# Designing a helical minibinder against limonene-1,2-epoxide hydrolase

A glutamate projects from a helix at one end of this binding site, a negative charge beside a stretch of small alanine and glycine residues. It belongs to the target, limonene-1,2-epoxide hydrolase from Chloroflexota. The binder was a 66-residue miniprotein built from two helices. Every structure and outcome here was computed, and no binding was measured.

Target sequence: MSDAEAVVNAFMAEFDAEHPDPDKLAAYFTDDAIYNNMPVDMPAAEGIEAISAALQGISQMTSRGWEVIHSASVGDIVLNERVDRFEIGGASVDVEVCGVFELRDGKIHRWRDYFDMASFQKQMPGG

Starting binder: MEEEIEKLDEEMEELFKEMRELLEEYRESREAGDEEISASDVIEFYMEIQRSIVSIAALKRRLRQQ

Predicted starting complex, target first:
């Protein structure tokens, strides 16, 4: 496992906490990092403040652990296949994600997540 | 500039409050057997709130770079 993969895996493990501290999460990133959720129509979170705010919104949902299935790297680029497990309003929701990370100086500089939004909706009661 | 940033901070705080209230209302609705709030509506409103939060953070960053 590369040093880059080790950093990304440590970041994923922060979600073993039910409501990880967004400031602690943001500390994994470079000051000018960019975080994108590719399937949704929203702007990229640019910089630590925007990333912390985006992660604070995500942490309103309870984490049930984010499980890395496969991880691979080429240089400072890391790809993982994972399951982001949440509880939303008492319902269990598992989001299958493919993530792409770029590391710079031991920190995450870019993070792009690809997932199916329709699969997320189908798991919620009343959906 | 500083006044604009402060207004954006207040707006963001209100959005986080709205997000918490949305998720709490959904949980309460489910527990009561009430179908007033659907899962589809919750996800739509959550994504709208999240989009607004990220947009405000982007605007704050742009204002600070001027």
């Amino acid at each position: 496992m590369s040093d880059a993969e080790a950093v990304v895996n440590a970041f994923m493990a922060e979600f073993d906490a039910e409501h990880p501290d967004p400031d602690k999460l943001a500390a994994y990133f470079t000051d000018d990092a960019i975080y994108n959720n590719m399937p949704v129509d929203m702007p990229a979170a640019e910089g630590i403040e925007a990333i912390s705010a985006a992660l604070q919104g995500i942490s309103q949902m309870t984490s049930r652990g984010w499980e890395v299935i496969h991880s691979a790297s080429v240089g400072d680029i890391v790809l993982n296949e994972r399951v982001d497990r949440f509880e939303i309003g008492g319902a269990s929701v598992d989001v299958e994600v493919c993530g792409v990370f770029e590391l710079r100086d031991g920190k995450i500089h870019r993070w792009r997540d690809y997932f199916d939004m329709a699969s997320f909706q189908k798991q919620m009661p009343g959906g | 500039m500083e006044e604009e940033i402060e207004k954006l901070d207040e707006e963001m705080e209100e959005l986080f409050k709205e997000m918490r209230e949305l998720l709490e209302e959904y949980r309460e609705s489910r527990e009561a057997g009430d179908e007033e709030i659907s899962a589809s509506d919750v996800i739509e409103f959550y994504m709208e709130i999240q989009r607004s939060i990220v947009s405000i953070a982007a605007l704050k960053r742009r204002l600070r770079q001027q």

That glutamate, Glu49, began near the binder's Lys60 and Arg64. The middle of the binder lay across the target's helix from Ala53 to Gln60 and its loop around Met42. The turn between the binder's helices approached the target's Gly89 and Met124. Each trial introduced one or more mutations into the running best, which at first was the starting binder.

## 1. K60Y

Lys60, on the binder's second helix, formed a salt bridge with the target's Glu49. When K60Y was introduced into the running best, predicted binding declined sharply.

The variant could not be placed on the target with confidence. Tyrosine is bulky and uncharged, so it probably gave up a useful attraction to Glu49 while being harder to accommodate. Lysine stayed.

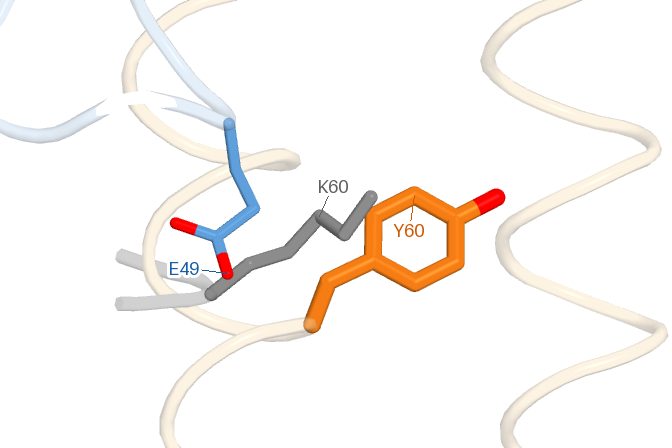
K60Y is shown beside the target's Glu49, with the old side chain gray, the new one orange and target residues blue, as in all the close-ups. Dashes in these pictures mark polar contacts in a single prediction; some don't hold up in repeat predictions, and the text doesn't count them.

## 2. L23F, A39E and K60R

Leu23 on the first helix rested against the target's Gln60. On the second helix, Ala39 touched the target's Met124 and Lys60 paired with its Glu49. Together, L23F, A39E and K60R appeared strongly detrimental to predicted binding.

No reliable arrangement of the complex emerged, and all three were dropped. Arginine preserves the positive charge, but phenylalanine adds bulk and glutamate brings a charge next to a nonpolar methionine. Their separate effects remained unknown.

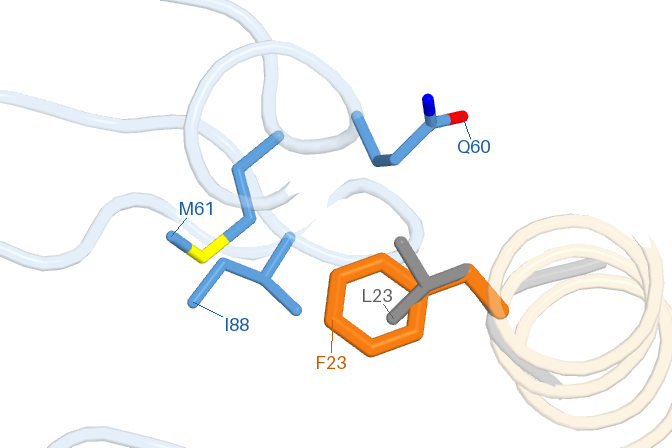
L23F is shown near the target's Gln60, Met61 and Ile88, with the variant superimposed on the earlier design's pose.

## 3. R27G

Arg27, late in the first helix, lay against Gly89 in a target loop. Checked in silico, R27G looked like a downgrade.

Gly27 only grazed Gly89, although the binder's Arg20 settled against the target's Gln60. Removing the side chain likely left the loop less covered, and glycine also tends to destabilize helices. Arginine was retained.

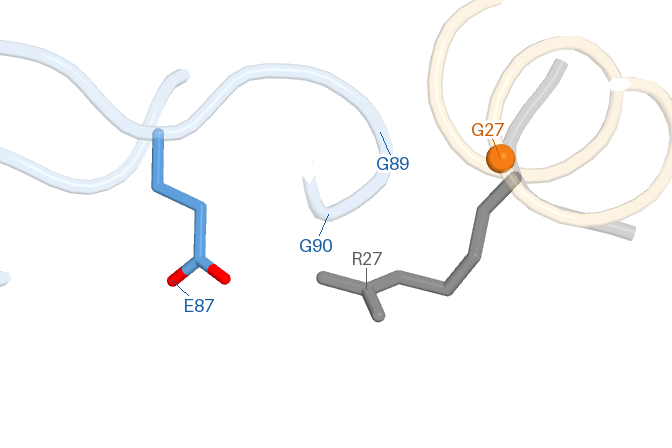
R27G is shown with the target's Glu87, Gly89 and Gly90.

## 4. R30E, A57F and R61K

Arg30 on the first helix touched the target's Pro125. On the second, Ala57 sat against the target's Ala50, while Arg61 brushed its Asp32, Glu46 and Gly47. Compared with the running best, the binder carrying R30E, A57F and R61K showed a large loss of predicted affinity.

Its position on the target was uncertain, and it was discarded. An alanine facing another alanine may leave too little room for a phenyl ring, but the charge reversal at position 30 or the shorter side chain at 61 could also have contributed.

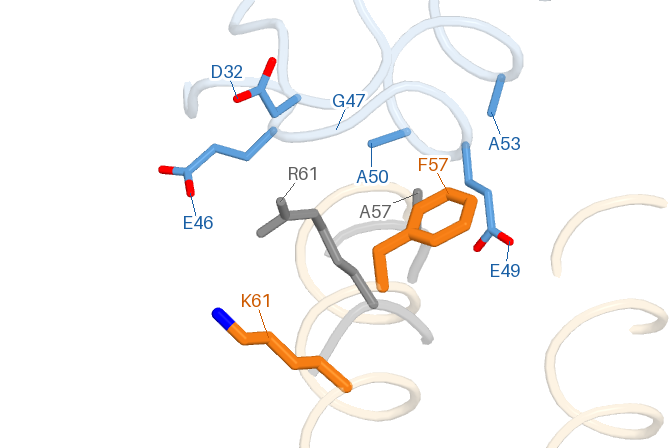
A57F and R61K are shown with the target's Asp32, Glu46, Gly47, Glu49, Ala50 and Ala53.

## 5. Q50I

Gln50, midway along the second helix, leaned on the target's Met42 and hydrogen-bonded to the backbone of its Ala54. The computed verdict on Q50I was greatly reduced binding.

The model gave no trustworthy binding pose. Isoleucine cannot replace the amide's hydrogen bond, and it branches close to the backbone, so both chemistry and shape may have been unsuitable. Gln50 remained.

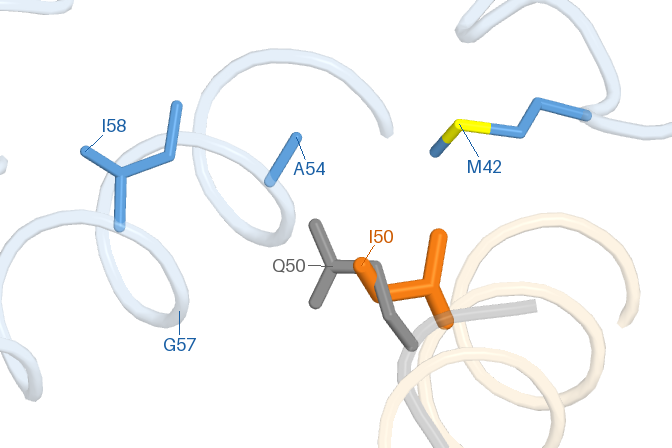
Q50I is shown among the target's Met42, Ala54, Gly57 and Ile58.

## 6. R61L

Arg61, near the end of the second helix, made only glancing contact with the target's Asp32, Glu46 and Gly47. When R61L was introduced, modelled binding weakened.

Leu61 kept just a faint touch on Glu46 and was not adopted. Charges interact at a distance, so arginine may have benefited from this acidic neighborhood even without a salt bridge.

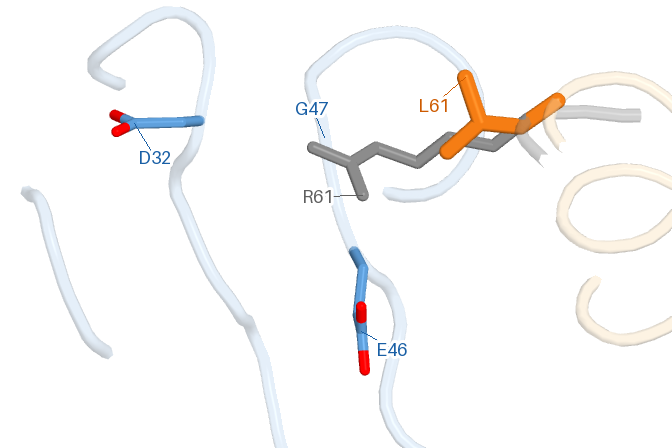
R61L is shown with the target's Asp32, Glu46 and Gly47.

## 7. R20D, L23G and R51F

On the first helix, Arg20 skimmed the target's Gln60 and Leu23 pressed against it. On the second, Arg51 hydrogen-bonded to the backbone of the target's Asp41 and lay along its Met42. R20D, L23G and R51F together appeared very harmful to predicted binding.

The complex was not modelled convincingly, and the set was rejected. It reversed a charge, removed a nonpolar side chain and eliminated a hydrogen-bond donor, any of which might have mattered.

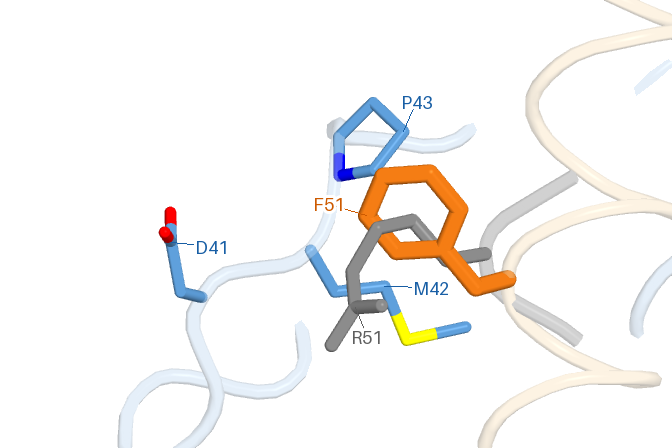
R51F is shown beside the target's Asp41, Met42 and Pro43.

## 8. I43V

Ile43, early in the second helix, nestled against the target's Phe120, Gln121 and Met124. In silico, I43V looked like a wash.

Valine reached the same residues, and the binder's Arg20 came to rest on the target's Gln60. The carbon lost from isoleucine apparently contributed little. With no clear gain, the running best kept Ile43.

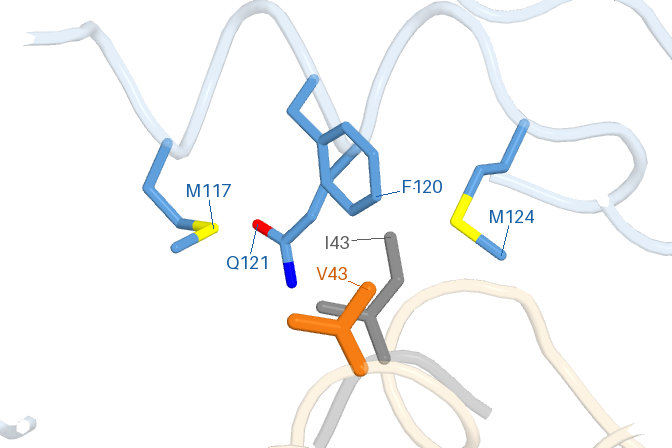
I43V is shown with the target's Met117, Phe120, Gln121 and Met124.

## 9. A58L

Ala58, on the second helix, had no consistent contact with the target. Relative to the running best, the binder carrying A58L showed a gain in predicted affinity.

Leucine reached the target's Pro43 and Glu46. It probably buried surface that alanine was too short to cover, since a proline ring and the carbon stem of a glutamate can both support nonpolar packing. This variant became the running best.

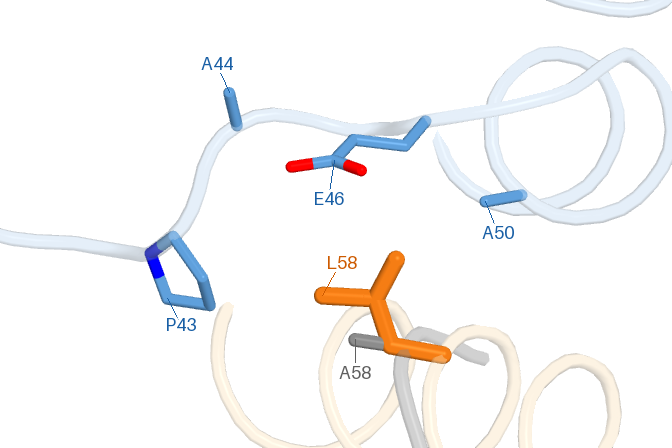
A58L is shown with the target's Pro43, Ala44, Glu46 and Ala50.

## 10. I43M

In the updated binder, Ile43 still met the target's Phe120, Gln121 and Met124. The computed verdict on I43M was essentially unchanged binding.

Methionine held on to Phe120 and Met124 but not Gln121, while the binder's Arg30 gained contact with the target's Gly89. Taken with valine, this suggested a position tolerant of differently shaped nonpolar side chains. Isoleucine stayed.

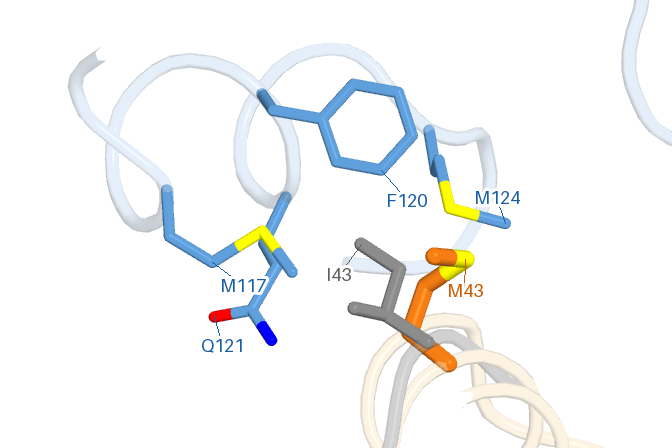
I43M is shown with the target's Met117, Phe120, Gln121 and Met124.

## 11. Y26R

Tyr26, on the first helix, lay against the target's Ile88, Gly89 and Met124 and hydrogen-bonded to the backbone of its Pro125. With Y26R introduced, predicted binding fell steeply.

Arg26 engaged only Gly89, through packing and a backbone hydrogen bond. New contacts from the binder's Arg30 to the target's Gly90, and from Gln50 to the target's Gly57, did not compensate. The aromatic ring likely suited this nonpolar patch far better than a flexible, charged chain, and it was kept.

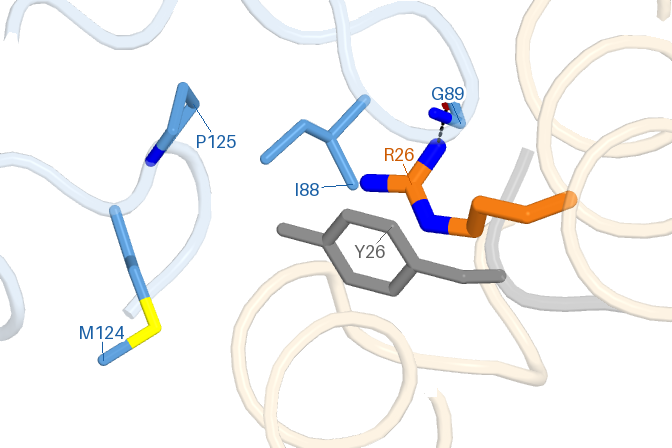
Y26R is shown with the target's Ile88, Gly89, Met124 and Pro125.

## 12. F16N

Phe16, midway along the first helix, covered the target's Ala53 and Gln56. F16N appeared detrimental to modelled binding.

Asparagine lost that packing and hydrogen-bonded to the target's Gln60, which also gained a backbone hydrogen bond with the binder's Arg20. Exposed hydrogen bonds compete with water, so they probably repaid little of the surface the ring had buried. Phe16 was retained.

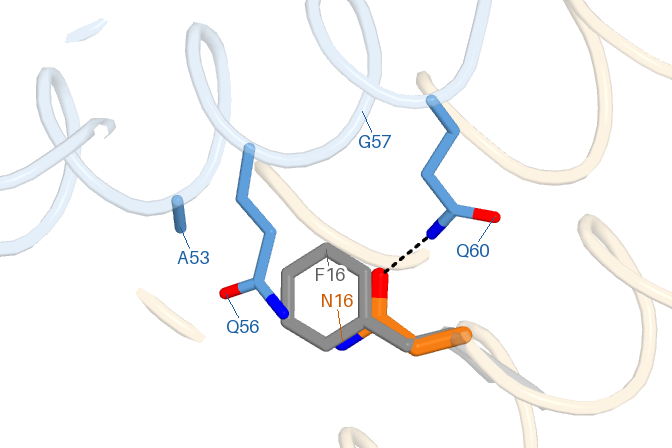
F16N is shown with the target's Ala53, Gln56, Gly57 and Gln60.

## 13. M12Q, V54N and L58V

Met12 on the first helix touched the target's Ala53. On the second, Val54 sat among the target's Pro43, Ala45 and Ala54, and Leu58 met its Pro43 and Glu46. Checked computationally, M12Q, V54N and L58V together looked like a major downgrade.

Gln12 scarcely reached Ala53, Asn54 traded its packing for a hydrogen bond to the Pro43 backbone, and Val58 merely brushed the target's Ala44. The binder's Arg30, Tyr46 and Gln50 also lost interactions with the target's Ala91, Gly57 and Ala54, respectively. A general loss of nonpolar packing was a plausible cause, though no single mutation could be blamed. None was kept.

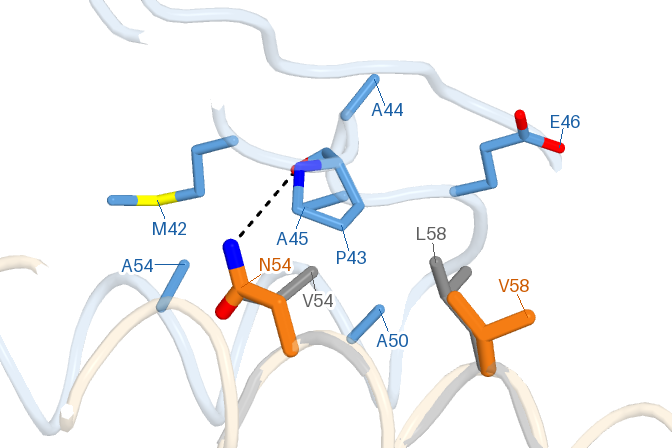
V54N and L58V are shown with the target's Met42 through Glu46, Ala50 and Ala54.

## 14. M19S

Met19, on the first helix, stretched across the target's Gly57 and Gln60. Against the running best, the binder carrying M19S showed a loss of predicted affinity.

Serine hydrogen-bonded to Gln60, and backbone hydrogen bonds appeared between the binder's Phe16 and Gln60, and between its Ala39 and the target's Gly126. However, Met12 left the target's Ala53, and Tyr46 lost both its packing on the target's Gly57 and its bond to the Ile58 backbone. Methionine may therefore have supported its neighbors as well as covering the target, and it stayed.

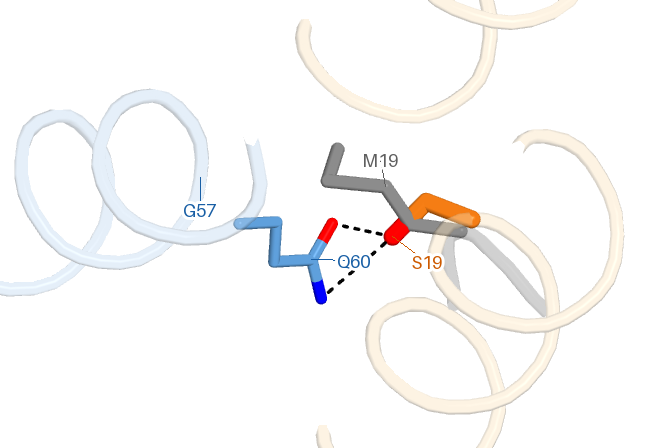
M19S is shown with the target's Gly57 and Gln60.

## 15. K7E, A39L and S40G

Lys7, on the first helix, made no lasting target contact. At the start of the second helix, Ala39 touched the target's Met124 and Ser40 grazed its Gln121. The computed verdict on K7E, A39L and S40G was improved binding.

Leu39 reached into a nonpolar cluster formed by the target's Ile88, Ala91, Val93, Met124 and Pro125. Glu7 stayed clear of the target, and Gly40 still only grazed Gln121. The binder's Arg30 gained a hydrogen bond to the target's Gly90 backbone, while Met12 and Ile43 lost contact with the target's Ala53 and Met124, respectively. Filling the cluster was a plausible explanation, but leucine was never tested alone. All three mutations entered the running best.

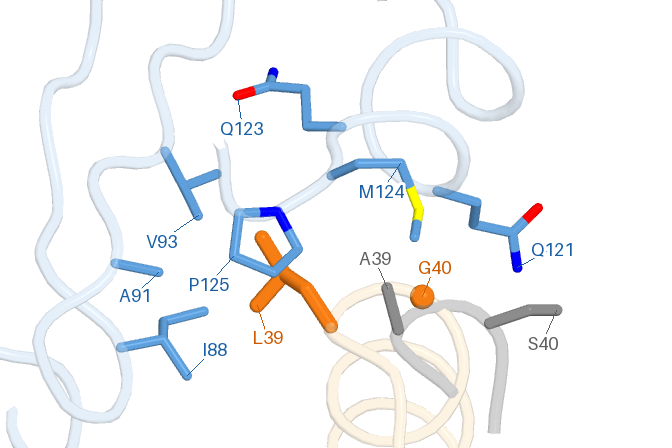
A39L and S40G are shown with the target's Ile88, Ala91, Val93, Gln121, Gln123, Met124 and Pro125.

## 16. V54I

Val54, on the second helix, contacted the target's Pro43, Ala45 and Ala54. When V54I was introduced, predicted binding held about steady.

Isoleucine kept those partners and added the target's Met42. The binder's Met12 returned to the target's Ala53, but Leu39 slipped off Pro125. These small changes may have offset one another, and valine remained.

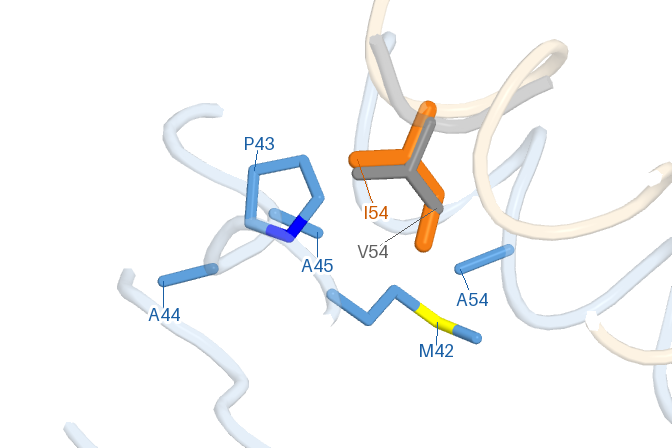
V54I is shown with the target's Met42, Pro43, Ala44, Ala45 and Ala54.

## 17. F16T, L39W and R61N

Phe16 covered the target's Ala53 and Gln56, Leu39 occupied the cluster around its Ile88 and Met124, and Arg61 now rested on its Glu46. The combination of F16T, L39W and R61N appeared highly unfavorable for predicted binding.

Trp39 contacted Ile88, Val93 and Pro125 and both packed against and hydrogen-bonded to the target's Phe120, Gln121 and Gln123, but lost Ala91 and Met124. Thr16 and Arg20 made backbone hydrogen bonds with the target's Gln60, as did Asn61 with Glu46. Meanwhile, Arg20 stopped packing on Gln60 and Val54 left the target's Pro43. Earlier substitutions at binder positions 16 and 61 had each been unfavorable alone, so the loss could not be pinned on tryptophan. The variant was set aside.

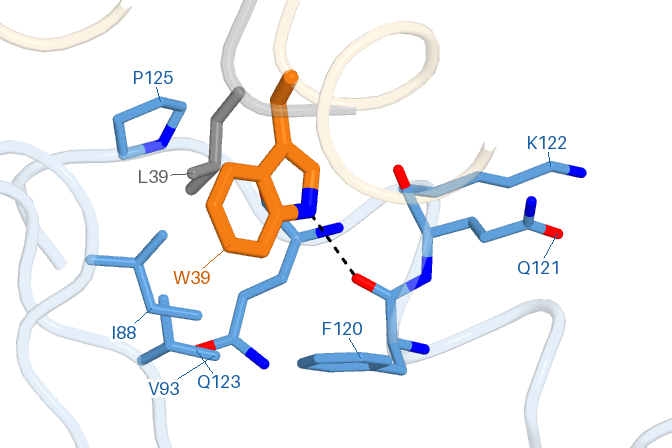
L39W is shown with the target's Ile88, Val93, Phe120 through Gln123, and Pro125.

## The resulting design

The best design came from trial 15 and carried K7E, A39L, S40G and A58L. It was predicted to bind far better than the starting binder, with a confidently modelled interface.

Final binder: MEEEIEELDEEMEELFKEMRELLEEYRESREAGDEEISLGDVIEFYMEIQRSIVSIALLKRRLRQQ

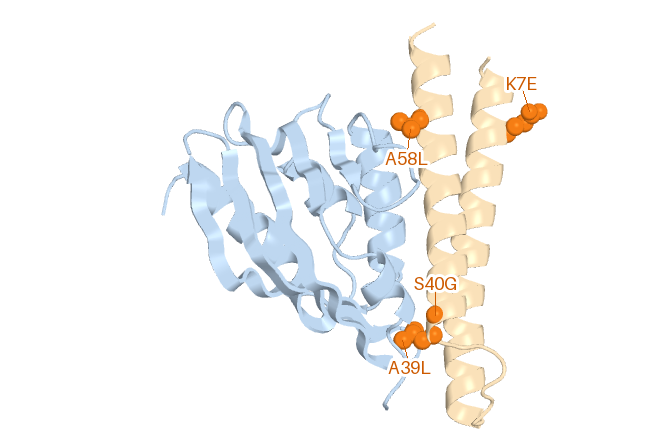
The whole final complex is shown with the target pale blue, the binder pale orange and the side chains that differ from the start as orange spheres.

## What this target wants from a binder

The predictions favored substantial nonpolar side chains along the binder's first helix: Phe16 and Met19 over the target's central helix, and Tyr26 beside its Ile88 and Gly89. On the second helix, they favored leucine at 58 against the target's Pro43 and Glu46. Leucine at 39 fitted the cluster around the target's Ile88 and Met124, although its support came from a combined change. Position 43 accepted isoleucine, valine or methionine, and position 54 accepted valine or isoleucine.

Among the binder's polar residues, the predictions favored Gln50 bonding to the target's Ala54 backbone, Lys60 paired with Glu49, Arg61 near Glu46 and Arg27 against Gly89. Tyr46 and Arg51 also made hydrogen bonds in the final model, but neither was changed alone.

The changes to avoid, by these predictions, were removing positive charge near the target's acidic residues, replacing Gln50 with a nonpolar side chain, cutting position 27 back to glycine, and trading broad packing for new hydrogen bonds.